# A helical minibinder on the sheet of ribosomal protein bS6

The surface covered by the binder was a stretch of β-sheet with its neighboring loops and the edge of a helix, a mixture of aliphatic, aromatic and charged side chains. It belonged to the small ribosomal subunit protein bS6 from Candidatus Paceibacterota, and its partner was a helical minibinder of 88 residues.

Target sequence: MSLKILPKKEIRAYELTLLLPANLTSDELETARGELRELLKKHQATITEEADWGRKYLAYTIKHTGTRHNEANYLHWIVSTAPKQIAKLEFELHNAPRVIRHLLVVAEPKKNPAPTPTEEKQAV

Starting binder: GIEKIQKKIRKKLIKILEKMKKIIKKSKRDKKEEEEDLKIIEELIESVKNGEEPDLTKLRDLSIIARNLGDPEMMKLWRKLLRNLMPQ

Structure prediction before any mutation:
């Protein structure tokens, strides 16, 4: 039985910026990306754009789990999900061991809303 | 070294934030809203000047300010800010 009603929750687009340790090897970075993709999928967040902004120097040194970071591997993803999932995602990302920092914010408005509220049910 | 590179990035961030302030001042919105939004940006500028990691809550607030203005230039500056937290 499908839900007859859903709260007036809409799917929204979010920007997710992720800082991962600069010292990850290519294989480790790929593994971390896969783990993050699974995390998002587990919480009904669809990645609509992925960008790897590369390894970059930080504007300031960040201390995370006793380690100082002057550089990070930057990922910038656009994800679509319901607003109610955001608190869950924030919690999971905060506890993800390889995420130095994340910033999850509403993406810039599109001309139309994210995919229509009723569209997502297509088995895909 | 590292300090020189970080300082250069911070100077660029401050320029972007100052441009965002200018857009807010021209927006002709309620003066209370304007003052609140400017305070957030000024606090971010202060953190950057001090070489401190900006408060992620304030960065999130800034994204909301940019979205609420609905100004295409403001959204462009928001994206540039994110990119220049990580220099190209």
């Amino acid at each position: 039985m499908s839900l007859k009603i859903l709260p007036k929750k809409e799917i929204r687009a979010y920007e997710l910026t992720l800082l991962l340790p600069a010292n990850l090897t290519s294989d480790e970075l790929e593994t971390a990306r896969g783990e993050l993709r699974e995390l998002l999928k587990k919480h009904q967040a669809t990645i609509t754009e992925e960008a790897d902004w590369g390894r970059k120097y930080l504007a300031y040194t960040i201390k995370h789990t006793g380690t100082r970071h002057n550089e990070a591997n930057y990922l910038h993803w656009i994800v679509s999900t319901a607003p109610k999932q955001i608190a869950k995602l924030e919690f999971e990302l905060h506890n993800a061991p390889r995420v130095i920092r994340h910033l999850l914010v509403v993406a810039e408005p599109k001309k139309n809303p994210a995919p229509t509220p009723t569209e997502e049910k297509q088995a895909v | 070294g590292i300090e020189k590179i970080q300082k250069k990035i911070r100077k660029k961030l401050i320029k972007i934030l100052e441009k965002m302030k200018k857009i807010i001042k021209k927006s002709k919105r309620d003066k209370k809203e304007e003052e609140e939004d400017l305070k957030i940006i000024e606090e971010l500028i202060e953190s950057v000047k001090n070489g401190e990691e900006p408060d992620l809550t304030k960065l999130r607030d800034l994204s909301i300010i940019a979205r609420n203005l609905g100004d295409p230039e403001m959204m462009k500056l928001w994206r540039k800010l994110l990119r220049n937290l990580m220099p190209q």

At the outset, binder helix 1 lay against target Y57, A59 and Y60. Helix 3 crossed the target strand carrying L103 and V105, while helix 4 and the tail after it reached target T17, W53 and Y74. All structures and binding effects described here were predicted by computation, and none is an experimental finding. Each candidate was made from and compared with the parent, meaning the best design up to that point, and all substitutions were in the binder.

## Helix 4 and the margins of the interface

The first candidate carried L82M/R83Q/Q88Y, and what this did to predicted binding was weaken it. Binder L82 had rested on target W53, whereas methionine lay against target T17 and L103. Position 83 still met target W53, and position 88 still only grazed target K56. Losing the fit of leucine against an aromatic ring may have mattered, but the substitutions were not separated. The starting design remained the parent.

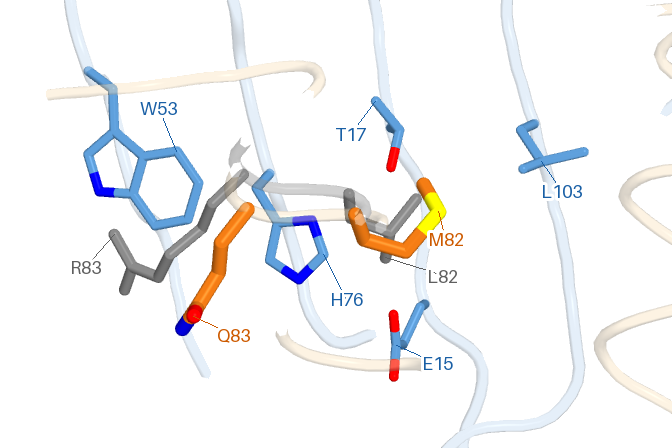
L82M and R83Q near target T17, W53 and L103, with old side chains in gray, new ones in orange and target residues in blue. The close-ups each come from a single predicted structure, whose polar contacts are dashed; the description keeps to bonds found in a majority of the models.

In terms of predicted binding, L59K/M75D/R79P was neither a gain nor a loss, and it was not kept. Binder M75 and R79 gave up their packing and salt bridge with target E108, and K59 scarcely reached target L103. Binder W78 traded contact with that leucine for a hydrogen bond to target E15. The contacts with target E108 therefore seemed dispensable, or at least easily offset.

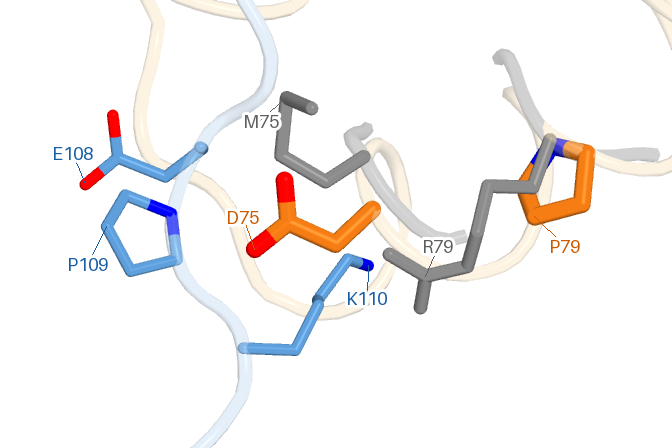
R79P and M75D beside target E108, P109 and K110.

The E53D candidate looked like a wash in the prediction and was set aside. The shorter acid kept the salt bridge to target R101 but no longer lay against target Y60 and I62. A new hydrogen bond from the backbone of binder E52 to target Y60 may have made up the difference.

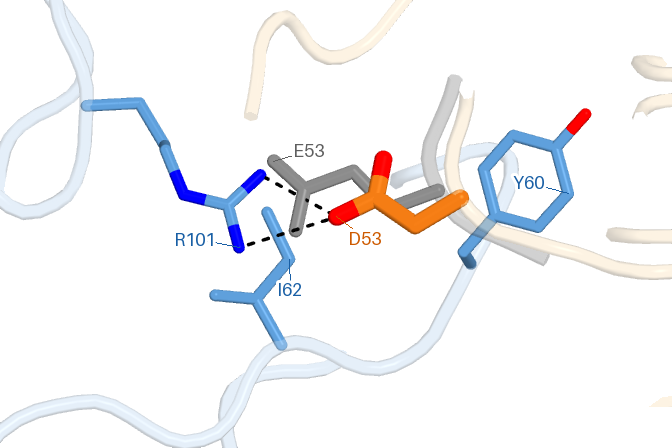
E53D with target Y60, I62 and R101.

Following L13S, predicted affinity was maintained, and the parent stayed the same. This helix 1 leucine had only brushed target A59, and serine made no lasting contact, so there was apparently little interface to lose.

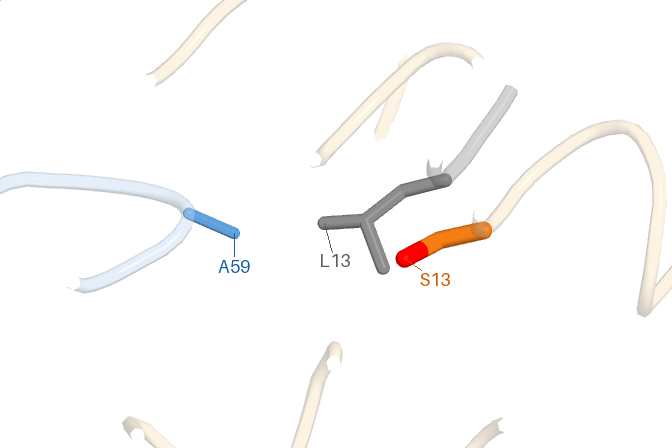
L13S opposite target A59.

## Helix 3 along the target strand

For R67K against the parent, the computed outcome was positive for binding. Arginine had touched target V106 and P109 but sat close to the like charge of target R12. Lysine formed a salt bridge with target E15, hydrogen-bonded to the backbone of target V106 and lay against target A107 and P109. Binder W78 also gained a hydrogen bond to target E15. Since both side chains were positive, the benefit probably came from where the charge was placed. This candidate became the parent.

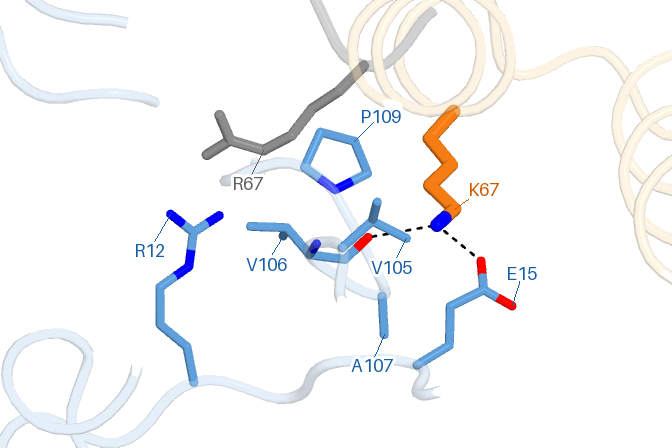
R67K among target R12, E15, V106, A107 and P109.

Computationally, the binder carrying L56Y/R79K bound more favorably than the parent. Leucine had hardly reached target H102 and L103. Tyrosine packed against them and hydrogen-bonded to target E90 and the backbone of target L104. Binder K79, meanwhile, lost the contacts that arginine had made in the parent with target E15, W53 and H76. The tyrosine, offering a broad ring with a polar tip, was the likelier source of the gain, although it was not tested alone. Both substitutions were carried forward.

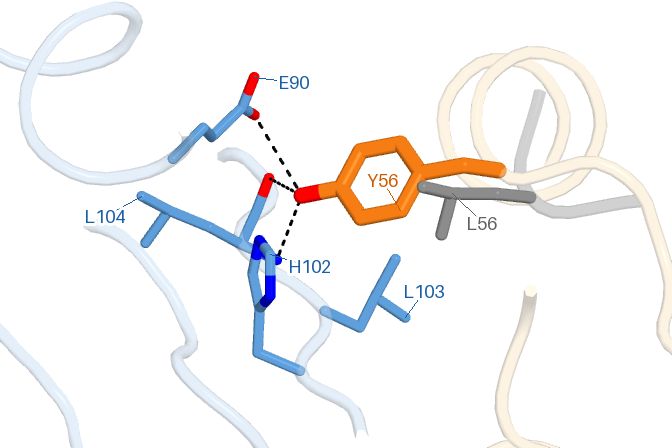
L56Y with target E90, H102, L103 and L104.

## Around the target's Y57 to I62 segment

What I9N did to modelled binding was weaken it greatly, and it was discarded. In helix 1, isoleucine had covered target Y57 and A59, but asparagine retained only the alanine contact. An amide pays a price for shedding water, and it probably found nothing on this nonpolar patch to repay that cost.

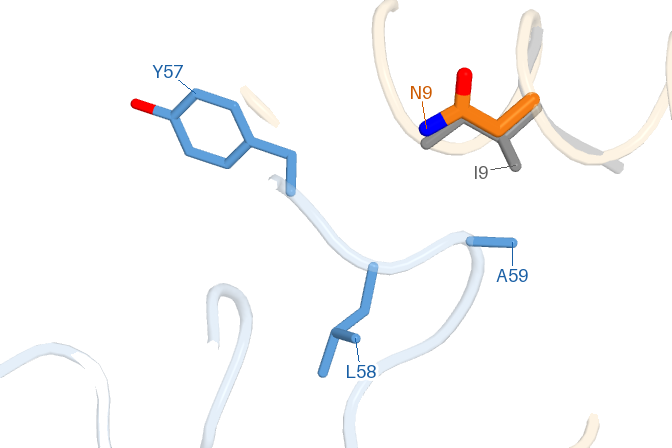
I9N facing target Y57, L58 and A59.

For predicted binding, E53L/N84L was neither an advance nor a setback, so the parent stood. Binder L53 gave up the salt bridge to target R101 and lay against target Y60 and I62, while position 84 stayed at the fringe of target A59 and Y74. The charge at binder position 53 thus appeared replaceable.

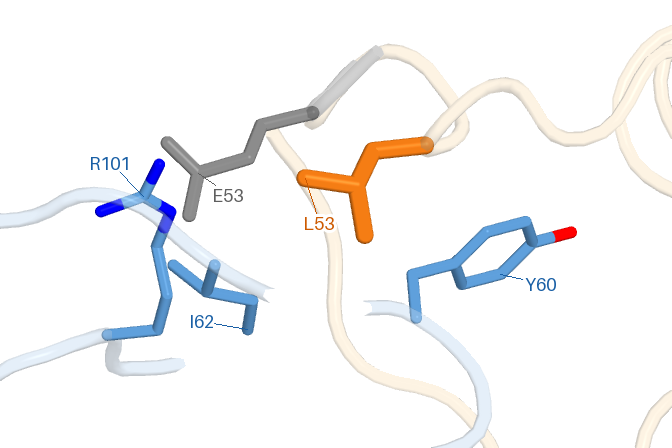
E53L alongside target Y60, I62 and R101.

## The face of the sheet

The Y56W candidate looked like a long step backward in the model and was dropped. Tryptophan touched target L19, R101, H102 and L103, but the hydrogen bonds to target E90 and the L104 backbone were gone, and the binder shifted on the target. A larger aromatic surface seemed a poor exchange for a well-placed hydroxyl.

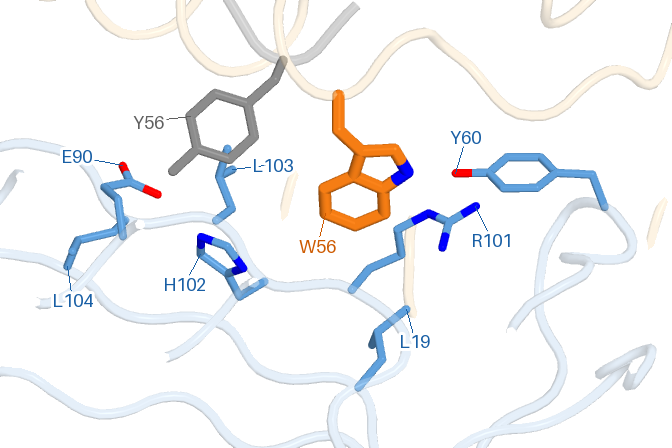
Y56W surrounded by target L19, E90, R101, H102, L103 and L104.

Following W78H, predicted affinity decreased sharply, and the parent was retained. Tryptophan in helix 4 had both hydrogen-bonded to target E15 and leaned on target L103, a dual role suited to its ring NH and wide nonpolar face. Histidine held no stable contact. It too can donate a hydrogen bond, but it was presumably too small to span this site.

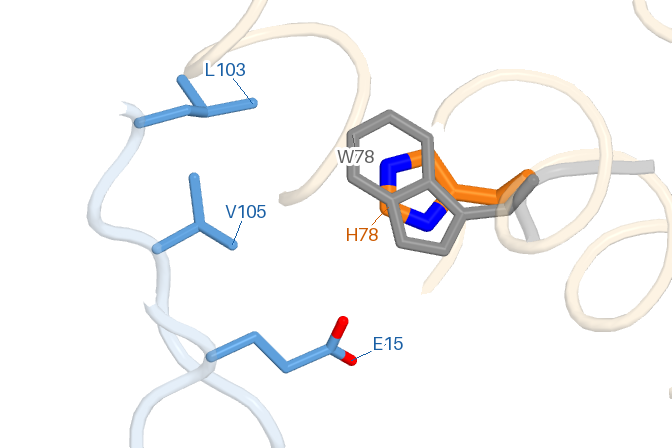
W78H near target E15, L103 and V105.

For S63F/K67V against the parent, the computed outcome was strongly negative, and neither substitution was kept. Phenylalanine met target V105, as serine had. Valine touched only target P109, without the salt bridge to target E15 or the hydrogen bond to the V106 backbone, and binder Y56 and R60 lost packing as well. Removal of the lysine was a plausible cause, though crowding by the new ring could also have contributed.

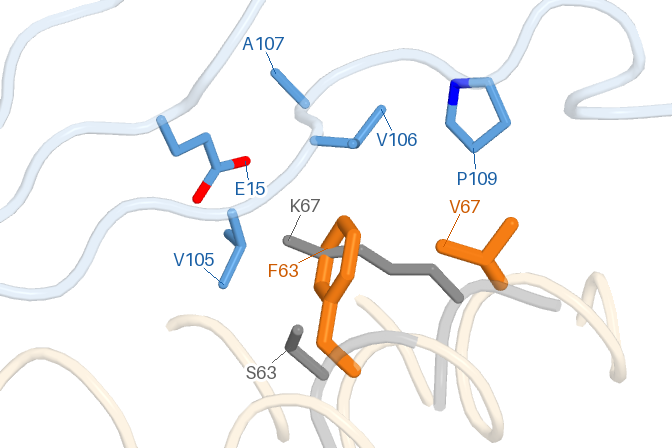
K67V and S63F with target E15, V105, V106 and P109.

Computationally, the binder carrying L59Y bound far less favorably than the parent and was rejected. Tyrosine still contacted target L103, but the binder moved, and its Y56 lost the hydrogen bond to the backbone of target L104. Flexible lysine had been tolerated here in an earlier combination, so the trouble was probably the rigid bulk of the ring more than its polarity.

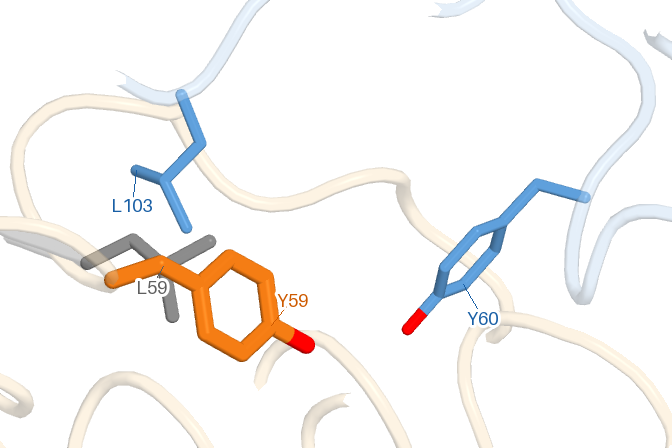
L59Y beside target Y60 and L103.

What L82H did to predicted binding was weaken it severely, and it went no further. Histidine left target W53 to lie against target E15 and hydrogen-bond to target T17. The binder settled differently, and its Y56 parted from target E90. Methionine at this position had also abandoned target W53 in a weaker candidate, which suggested that leucine against that ring helped seat the binder.

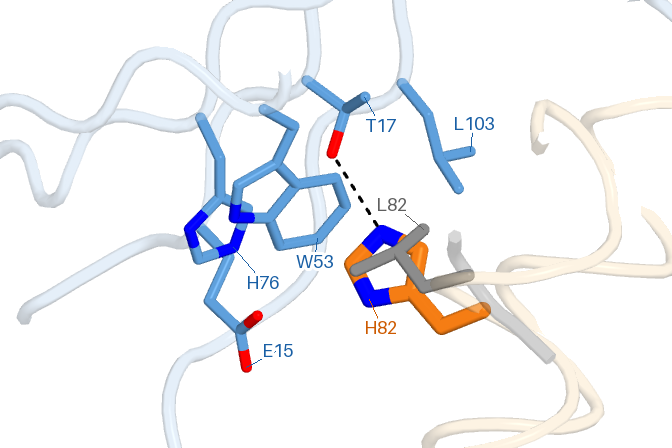
L82H among target E15, T17, W53 and H76.

## Helix 3 and the loop before it

In terms of modelled binding, E53N/D55T was level with the parent and was not adopted. Asparagine stayed against target Y60 without the salt bridge to target R101, and binder position 55 made no persistent contact in either form. Once again, an acid at position 53 seemed optional.

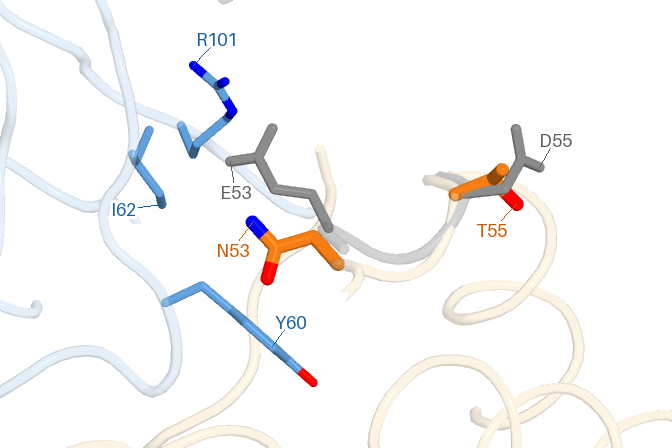
E53N and D55T near target Y60, I62 and R101.

The E52L/L59M/I64Y candidate looked like an improvement in the prediction. Binder I64 had made no steady contact, whereas tyrosine reached target K121, and aromatic rings often pair well with the long side chain of lysine. Methionine preserved the packing on target L103, and position 52 still only skimmed target Y60. Binder L82 also gained contact with target T17. The added reach of Y64 was an attractive explanation, but no candidate isolated it. All three substitutions passed into the new parent.

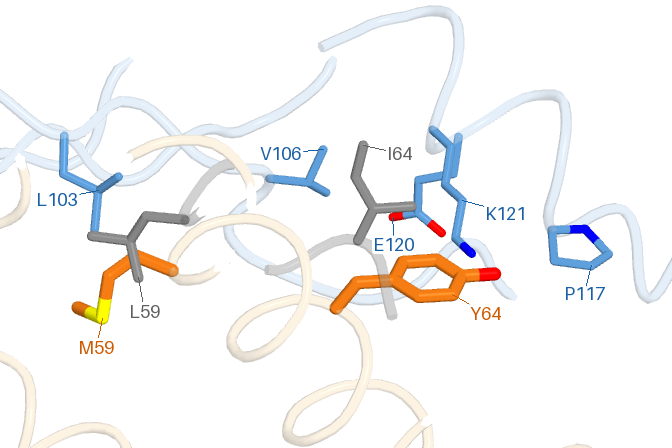
I64Y and L59M with target L103, V106, E120 and K121.

## The binder's two ends and its central loop

Following I2R/I9F, expected affinity decreased, and the parent was unchanged. Phenylalanine touched target Y57, L58 and A59, but arginine kept only target N70, and binder positions 2 and 5 both lost contact with target Y57. Either the new charge or the larger ring may have disturbed the row of isoleucines that had enclosed this tyrosine.

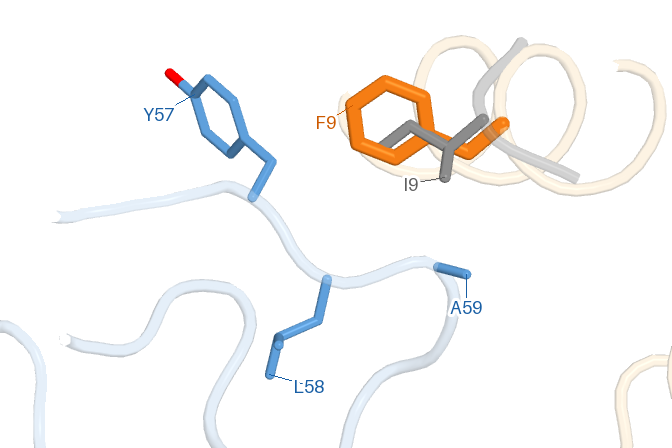
I9F against target Y57, L58 and A59.

For W78N/R83M/P87Y against the parent, the computed outcome was heavily negative, and the set was discarded. Asparagine lost the tryptophan's contacts with target E15 and L103, and tyrosine lost the proline's contact with that same leucine. Position 83 stayed on target W53. The binder changed position, and its M59 also left target L103. The damage agreed with that from W78H, although the share of each substitution was unknown.

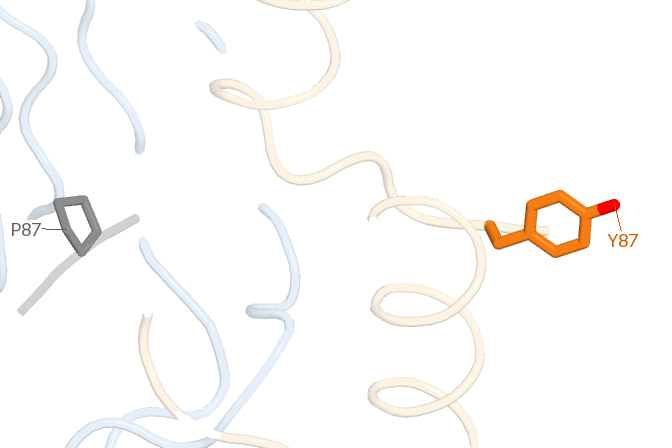
P87Y, with the old binder laid onto the new pose and no target residue near enough to be drawn.

Computationally, the binder carrying P87Q bound much less favorably than the parent, so proline stayed. Glutamine left target L103, lay against target K56 and made a backbone-to-backbone hydrogen bond with target Y57. Next door, binder M86 lost target R101 and H102. Proline restricts the backbone, and it probably held the tail in a shape that pressed M86 onto the sheet.

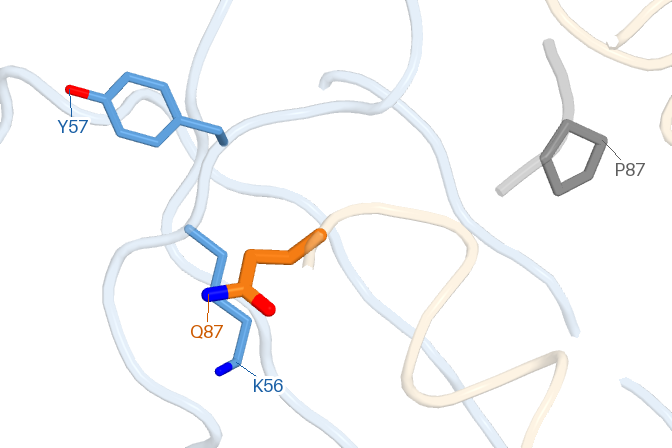
P87Q near target K56 and Y57, with the old binder superimposed on the new pose.

What L52F did to predicted binding was leave it as it was, and leucine was retained. Either side chain merely grazed target Y60, so the larger ring apparently found no additional surface to use.

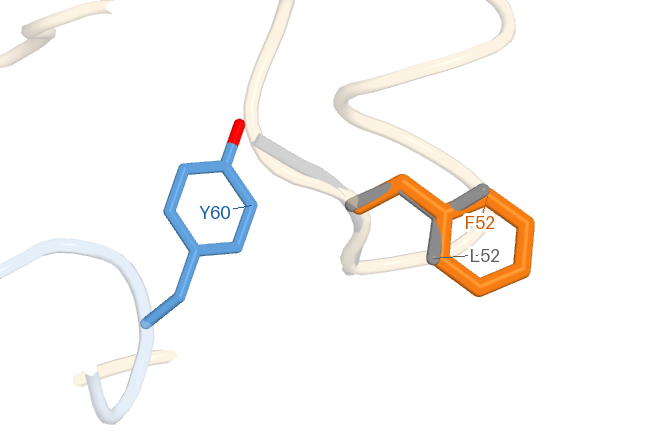
L52F next to target Y60.

## The interface as a whole

The best design came from the E52L/L59M/I64Y candidate and carried E52L/L56Y/L59M/I64Y/R67K/R79K in all. It was predicted to bind far better than the starting design, and its interface was modelled with confidence.

Final binder: GIEKIQKKIRKKLIKILEKMKKIIKKSKRDKKEEEEDLKIIEELIESVKNGLEPDYTKMRDLSYIAKNLGDPEMMKLWKKLLRNLMPQ

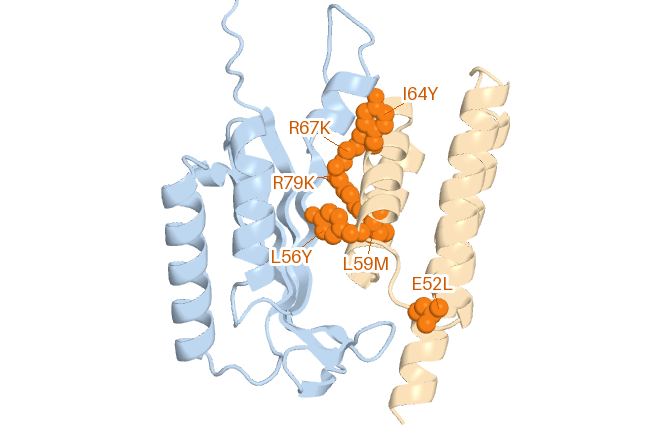
The whole final complex, with the target in pale blue, the binder in pale orange and side chains that differ from the start as orange spheres.

On the sheet, the predictions favored nonpolar cover of target L103, bordered by well-placed polar groups. That meant tyrosine at binder position 56 for target E90 and the strand backbone, lysine at 67 for target E15, and tryptophan at 78 to bridge target E15 and L103. They also favored leucine at binder position 82 against target W53, proline at 87 beside binder M86, and isoleucine at 9, probably helped by those at 2 and 5, against target Y57. Binder position 59 accepted leucine or methionine, and tyrosine at 64 was favored as part of a combination.

Binder positions 13, 52, 53, 55, 75, 79 and 84 tolerated the changes tried. The choices to avoid, according to the models, were a polar side chain at 9, a bulky ring at 59, a smaller residue at 78, histidine at 82, and loss of the tyrosine at 56 or the proline at 87. New contacts generally failed to rescue predicted binding when they came at the expense of these anchors.